User: A proline sits in a loop beside a patch of hydrophobic residues on A-type ATP synthase subunit F from the Asgard group. How does a 70-residue minibinder meet that site?

Target: MKITAVADEDTVLGLKLAGVNETYIVNTPLEAESKIRELSTRSDVGLIIITEQLGSKIRKLIQDIIRKGVPIILEIPDKTGALKEAEDPIRELVKKAVGVDIKIGKHR

Starting binder: RRDRDRRARRRRRPTYREIRREVSSLASRLRRLIRHLAANGLSPEERRAYRQMVVIDEKLDELIDELDER

This is the structural model for those sequences.
């Protein structure tokens, strides 16, 4: 199964460096919708990573995919995410998952 | 060649267990990369990608927790 990404160039670079090979740099909601729709129909795709700014512009499609269960949609802040995180209600859902410290070099 | 047989089997979608396994693998690789970059200095391009890598790592941990809840 494949992990895929539809995001800005900085996010794509980070994912490529980590070994995610099916990444797509998109800059408009129309491009994002087209690519997400395509990826969602593939039976070998298990996860689609998308930036929150793009995902918010295609929410109906995202919700339809989530209702099917697979592929899973993971929304992440893009390069402007620090400002968005302060005001994003999804940030509150993240905080409830666990009180977490970042443990660089400790996870294996 | 067995192209037709492969197509028939490829219609199954991944299970949550399969997805969790690949997400955990990605999170581990991403953490190692983050630590390597933090220790060795960053170009301007790497600095921008580094911020995104840290955010992605946090989101992957949250996803793993969600998948563990079922």
């Amino acid at each position: 199964m494949k992990i895929t990404a539809v995001a800005d160039e900085d996010t794509v670079l980070g994912l490529k460096l980590a070994g995610v090979n099916e990444t797509y740099i998109v800059n408009t909601p129309l491009e994002a919708e087209s690519k997400i729709r395509e990826l969602s129909t593939r039976s070998d795709v298990g996860l689609i990573i998308i930036t929150e700014q793009l995902g918010s512009k295609i929410r109906k499609l995202i919700q339809d995919i989530i209702r099917k269960g697979v592929p899973i949609i993971l929304e992440i802040p893009d390069k402007t995410g620090a400002l968005k995180e302060a005001e994003d209600p999804i940030r509150e859902l993240v905080k409830k998952a666990v009180g977490v410290d970042i443990k660089i070099g400790k996870h294996r | 060649r067995r192209d037709r047989d492969r197509r028939a089997r490829r219609r199954r979608r991944p299970t949550y267990r399969e997805i969790r396994r690949e997400v955990s693998s990605l999170a581990s690789r991403l953490r190692r990369l983050i630590r390597h970059l933090a220790a060795n200095g960053l170009s301007p391009e790497e600095r921008r990608a580094y911020r995104q890598m840290v955010v992605i790592d946090e989101k992957l941990d949250e996803l793993i927790d969600e998948l563990d809840e079922r």

Model: It uses two helices. The first lies against the target's Met1, Ile3, Ala18 and Val70. The second covers Thr11, Ile76 and that proline, Pro77, whose backbone forms a hydrogen bond with binder Gln52. The complexes are modeled, so every structure and binding outcome here is a prediction, not a measurement. Mutations are always in the binder, and each trial is compared with the baseline, the best design so far.

User: What does Q52H/V55L do?

Model: It is predicted to be neutral. In the second helix, His52 keeps the bond to the target's Pro77 backbone but loses the one to Thr11, while the longer Leu55 reaches target Ala82 and Glu85. The binder shifts and its Arg48 loses a salt bridge to target Asp10, so gains and losses may cancel.

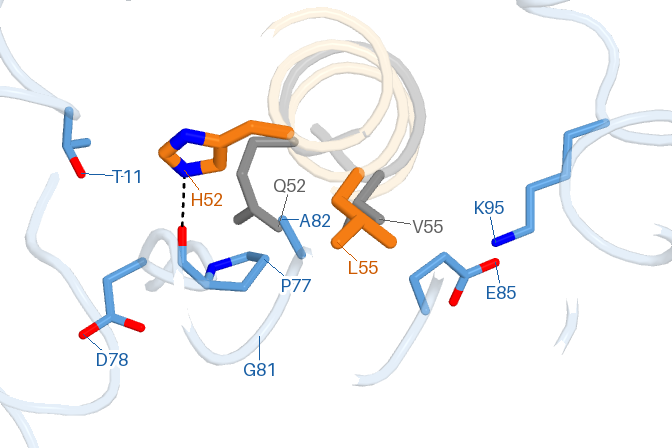
Q52H/V55L near target Thr11, Pro77, Ala82 and Glu85, with old side chains gray, new ones orange and target residues blue. The close-ups each come from a single predicted structure, whose polar contacts are dashed; some don't hold up in repeat predictions, and the text doesn't count them.

User: And L26I/Q52H?

Model: Predicted affinity is about the same. Ile26, in the first helix, covers target Ile3, Ala18 and Val20 just as leucine does. His52 again trades the Thr11 hydrogen bond for packing along the target loop.

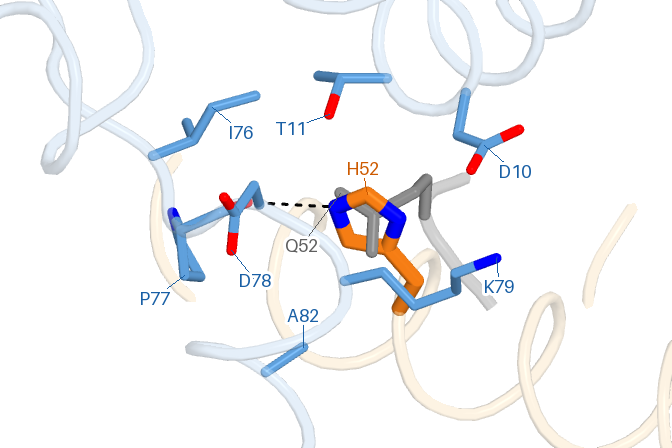
Q52H beside target Thr11, Pro77, Asp78 and Lys79.

User: What about L26I/A49R?

Model: This pair is also predicted to be neutral. Ile26 keeps its hydrophobic partners. Position 49 leaves target Leu13 and, as arginine, forms a salt bridge with Asp10. However, binder Arg48 loses its own bridge there, and Arg49 lies near the target's positive Lys79, which may explain the lack of gain.

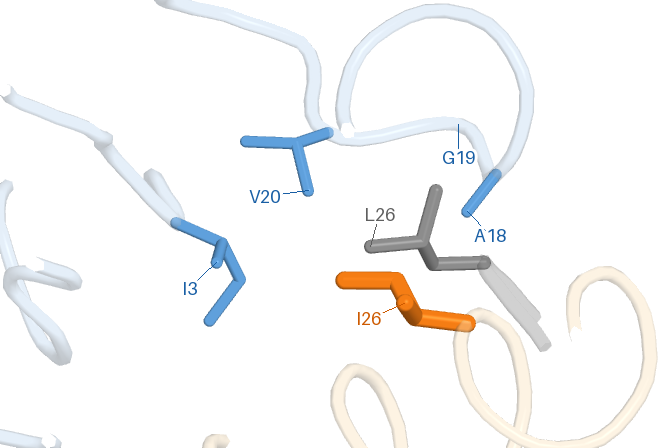
L26I against target Ile3, Ala18 and Val20.

User: How does R35F/V55P fare?

Model: Predicted affinity is much lower. Phe35 only grazes target Ala97, where arginine has no steady partner. Pro55 still touches target Pro77, but proline cannot donate a backbone hydrogen bond and probably distorts the second helix. Consistent with that, binder Gln52 loses its bond to Pro77.

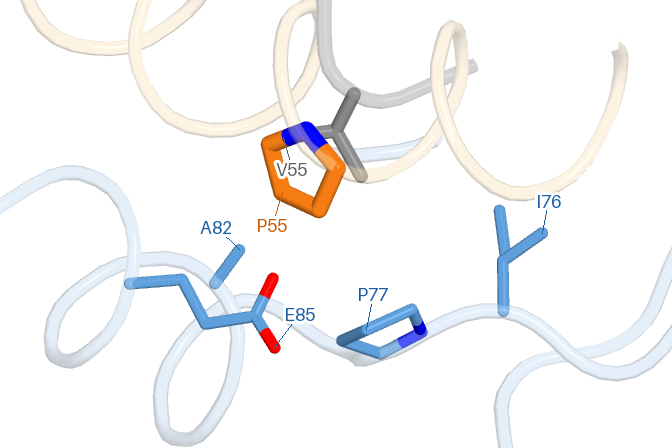
V55P near target Pro77 and Ala82.

User: What happens with R51Y/L67K?

Model: It is predicted to be strongly deleterious. Arg51 only brushes target Lys79, whereas Tyr51 packs against Lys79, Leu83 and Ile90. Position 67 stays at the fringe of target Ile72. Meanwhile, binder Tyr16 loses its hold on target Gly69, Val70 and Ile72, which may outweigh the new packing.

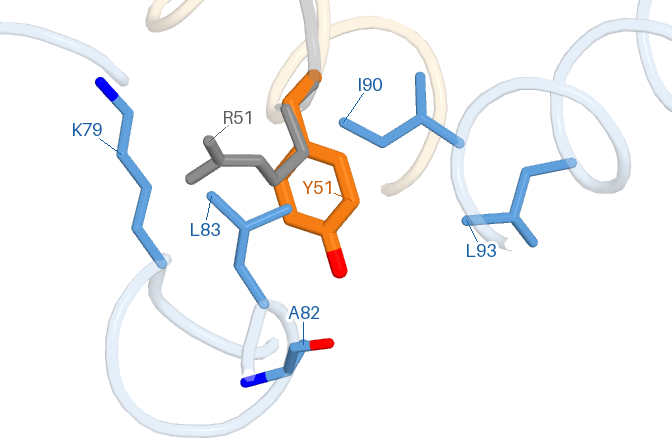
R51Y among target Lys79, Leu83 and Ile90.

User: And V23Y/I56Y?

Model: Predicted affinity falls sharply, and no reliable binding pose emerges. In the baseline, Val23 lightly touches target Ile3 and Leu47, and Ile56 rests on Leu15 and Ile76. There may be too little room for tyrosine at either or both positions.

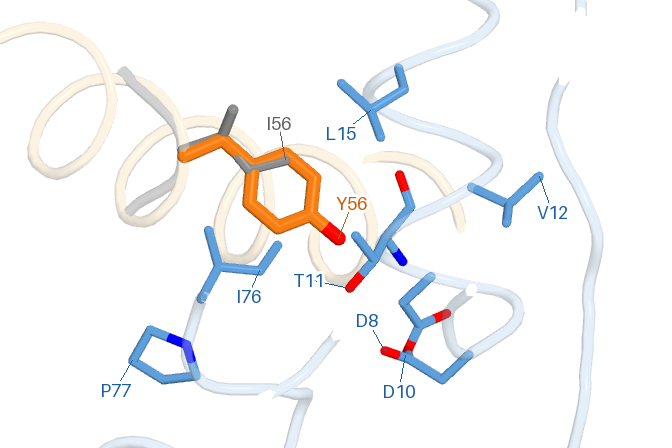
I56Y laid onto the earlier pose, near target Leu15 and Ile76.

User: What does L26I/Q52H/M53Y/V55L give?

Model: Predicted affinity is higher, and this becomes the baseline. Ile26 sits on target Ile3 and Val20, while His52 and Leu55 together cover the stretch from Pro77 to Glu85. Tyr53 replaces methionine over target Gly14, where the absence of a side chain may suit a flat ring. The binder shifts, and its Lys59 gains a salt bridge to target Glu52. M53Y is the only new mutation, but the other three are untested as a trio, so the credit belongs to the set.

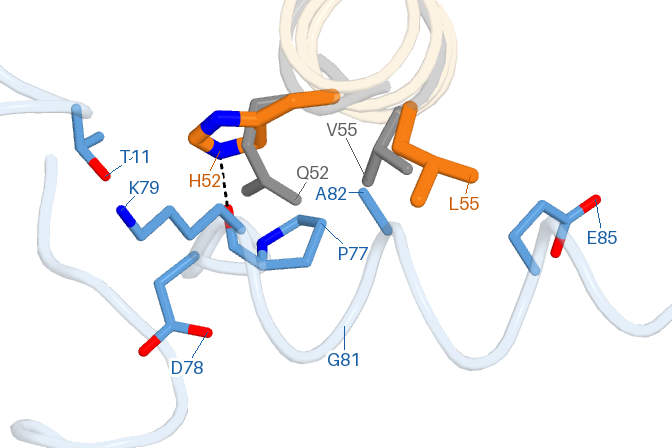
Q52H/V55L along target Pro77, Asp78, Lys79, Ala82 and Glu85.

User: From there, what about R48E/R51K?

Model: It is predicted to be neutral. Position 48 still packs against target Leu83 despite the charge reversal, and position 51 against Ala86. Neither contact seems to need arginine.

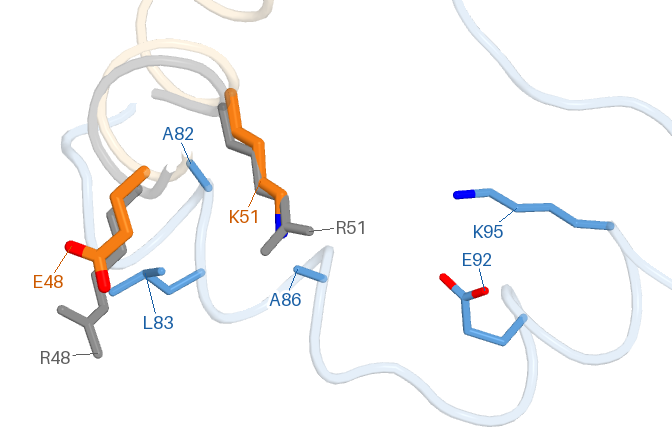
R48E/R51K beside target Leu83 and Ala86.

User: And P14D/R29Y/H52Y/D57E?

Model: Predicted affinity is far lower. Asp14 gives up proline's packing on target Met1, Val45 and Gly46. Tyr52 keeps the Pro77 hydrogen bond but leaves Thr11 and Ala82. Position 29 stays on target Ala18, and 57 has no steady partner before or after. The lost packing is a plausible cause.

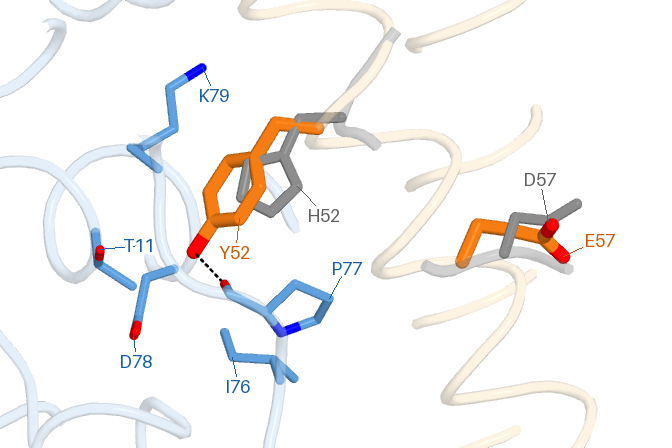
H52Y/D57E with target Thr11, Pro77, Asp78 and Lys79.

User: How about R13Y/A38L/D57E/L63M?

Model: The set is predicted to be deleterious. Tyr13 packs on target Ser43, which arginine only skims, and on Val70. Met63 keeps target Leu74 but exchanges Leu47 for Ile72. Positions 38 and 57 stay clear of the target. These contacts offer no clear explanation.

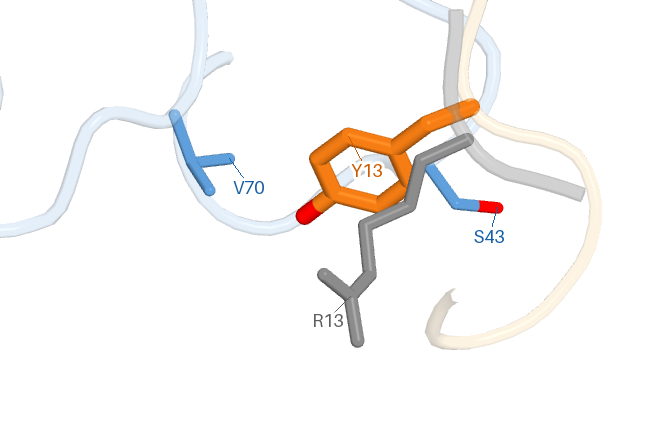
R13Y beside target Ser43 and Val70.

User: What comes of P14D/E22I/I26L/I56A?

Model: Predicted affinity drops steeply. Ile22 keeps glutamate's contacts with target Met1 and Ile3, and Leu26 regains Ala18. Asp14 again lacks proline's packing. Ala56 still touches target Ile76 but offers much less hydrophobic surface, so positions 14 and 56 are the likelier causes.

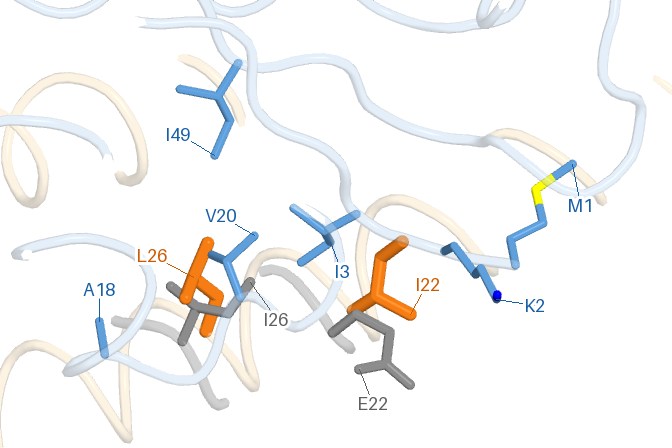
E22I/I26L near target Met1, Ile3, Ala18 and Val20.

User: And E18H/H52Y/V54A/D57M?

Model: This is predicted to be strongly deleterious. Tyr52 retains histidine's partners and adds a hydrogen bond to target Thr11. Position 18 stays marginal at target Met1, and 54 and 57 have no steady contacts. The binder shifts, and its Lys59 loses the bridge to target Glu52. Tyrosine's bulk may be responsible, though its own contacts show no defect.

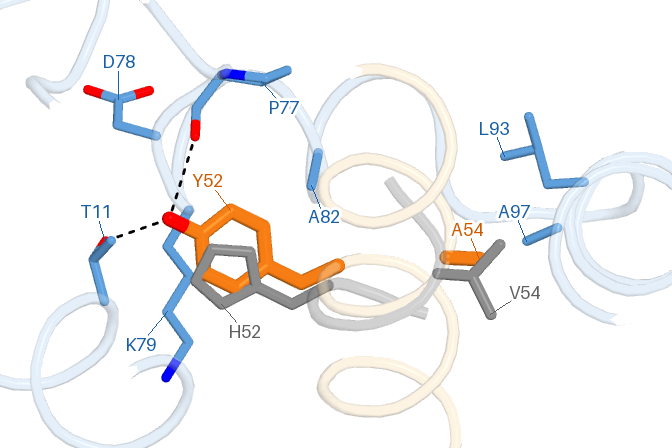
H52Y/V54A with target Thr11, Pro77, Lys79 and Ala82.

User: What does R51D/D57L do?

Model: Predicted affinity is essentially unchanged. Asp51 swaps packing on target Ala86 for a salt bridge with Lys95, apparently an even trade. Leu57, like aspartate, finds no steady partner.

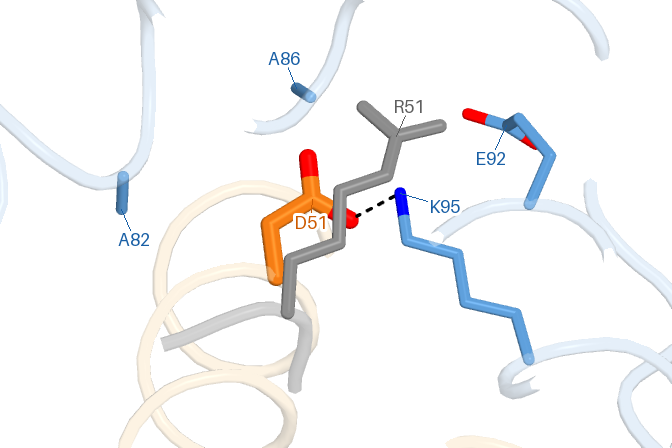
R51D near target Ala86 and Lys95.

User: And R51E/L60M?

Model: It is predicted to be neutral. Glu51 loses target Ala86 and gains nothing, suggesting that contact is dispensable. Leu60 grazes target Leu74, and methionine adds only faint contact with Leu15 and Ile49.

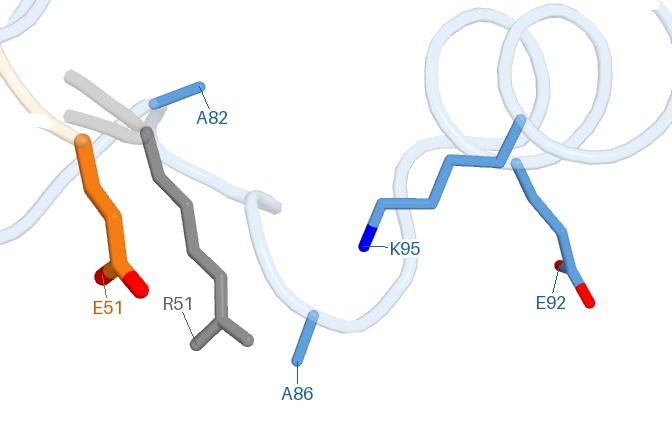
R51E near target Ala86, Glu92 and Lys95.

User: What about P14N/I26Y/R29L/L55R?

Model: Predicted affinity is much lower. Asn14 loses proline's packing, and Arg55 loses leucine's contact with target Glu85, forming no salt bridge despite its charge. Tyr26 additionally reaches target Gly19, while Leu29 stays on Ala18. Binder Ile19 and Glu22 both come off target Met1, so a displaced first helix may contribute.

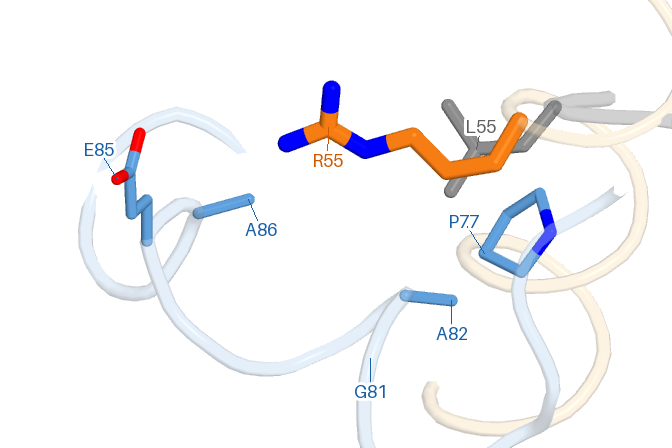
L55R beside target Pro77, Ala82 and Glu85.

User: How does R29A/H52K fare?

Model: It is predicted to be highly deleterious. Ala29 still touches target Ala18. Lys52 forms a hydrogen bond with target Thr11 but abandons the Pro77 bond and the loop packing. Binder Leu55, Lys59 and Leu63 also lose contacts, suggesting that histidine helps seat the second helix.

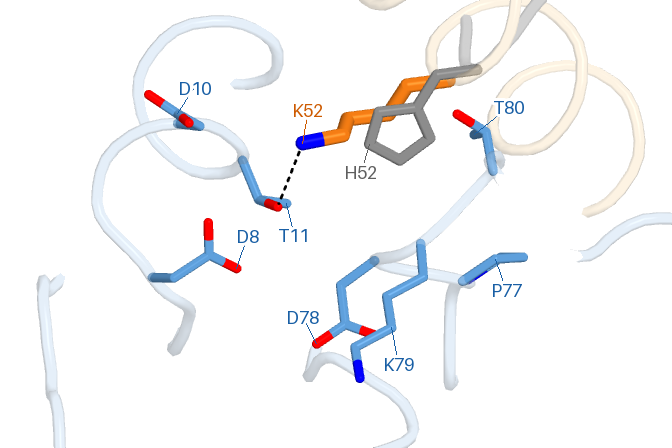
H52K near target Thr11, Pro77, Asp78 and Lys79.

User: And P14L/R31Q/R51L/H52I?

Model: Predicted affinity is lower. Ile52 has no side-chain donor for the target's Pro77 backbone and keeps only Lys79. Leu14 fails to reproduce proline's packing. Leu51 stays on target Ala86, and position 31 remains unengaged, so the losses at 14 and 52 are the probable causes.

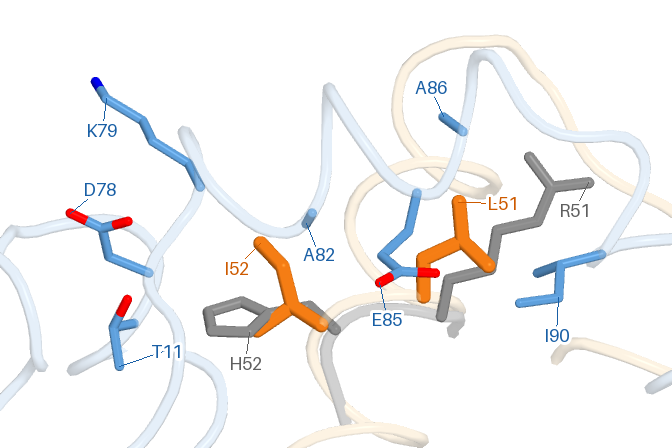
R51L/H52I near target Lys79, Ala82 and Ala86.

User: What happens with R51E/I56G?

Model: Predicted affinity is far lower, and the binder cannot be placed with confidence. Since R51E is tolerated alongside L60M, suspicion falls on Gly56. It removes the side chain that meets target Ile76, and glycine also tends to destabilize helices.

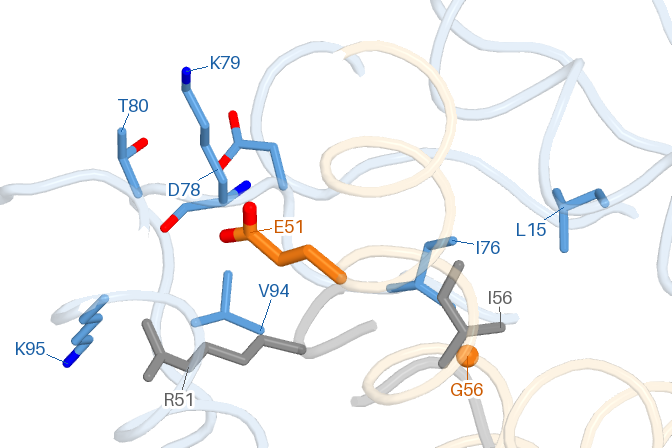
R51E/I56G with target Leu15, Ile76 and Lys95.

User: And T15I/R31L?

Model: It is predicted to be beneficial and becomes the baseline. Neither Thr15 nor Arg31 has a steady partner beforehand. Ile15 now packs on target Met1 and Val70, a good hydrophobic match, and Leu31 on target Lys103. Removing a positive charge near that lysine may also help. The binder shifts, with its Asp57 reaching Lys103 and its Pro14 leaving Met1 and Gly46. Either mutation could account for the gain.

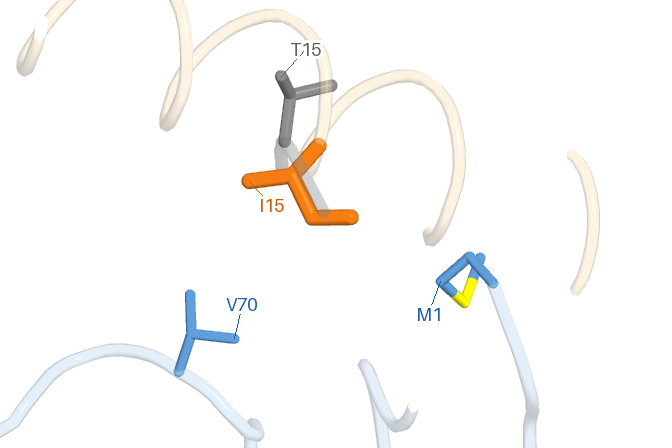
T15I against target Met1 and Val70.

User: Which design is best overall?

Model: The one carrying T15I/L26I/R31L/Q52H/M53Y/V55L. Its predicted affinity is higher than the starting binder's, and its interface is modeled with confidence.

Final binder: RRDRDRRARRRRRPIYREIRREVSSIASRLLRLIRHLAANGLSPEERRAYRHYVLIDEKLDELIDELDER

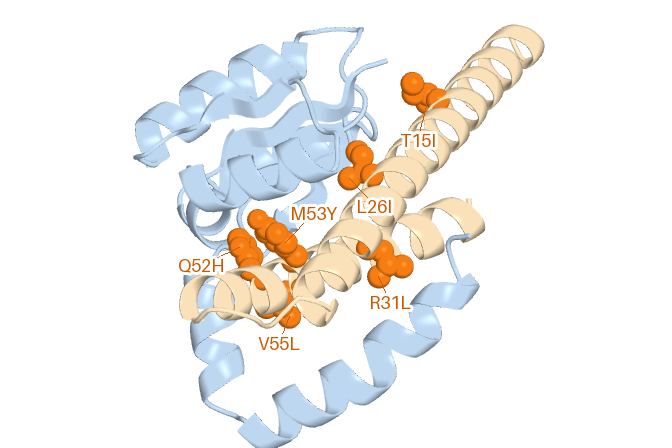
The whole final complex, with the target pale blue, the binder pale orange and side chains that differ from the start as orange spheres.

User: So what does this target want from a binder?

Model: The predictions favor hydrophobic cover from the first helix: binder Ile15, Tyr16 and Ile19 over target Met1, Val70 and Ile72, isoleucine or leucine at 26 against target Ile3 and Val20, and Leu31 against target Lys103.

On the second helix, they favor histidine or glutamine at 52, bonded to the target's Pro77 backbone, with leucine or valine at 55 and isoleucine at 56 against target Ile76. Tyr53 over target Gly14 belongs to an improved combination. Around this core, binder Asp57, Glu58, Lys59 and Asp61 pair with opposite charges on the target, while 48 and 51 tolerate charge reversal.

The predictions disfavor designs with tyrosine, lysine or isoleucine at 52, proline or arginine at 55, glycine, alanine or tyrosine at 56, or a replacement for Pro14. All of these appear alongside other mutations, so their individual effects remain inferences.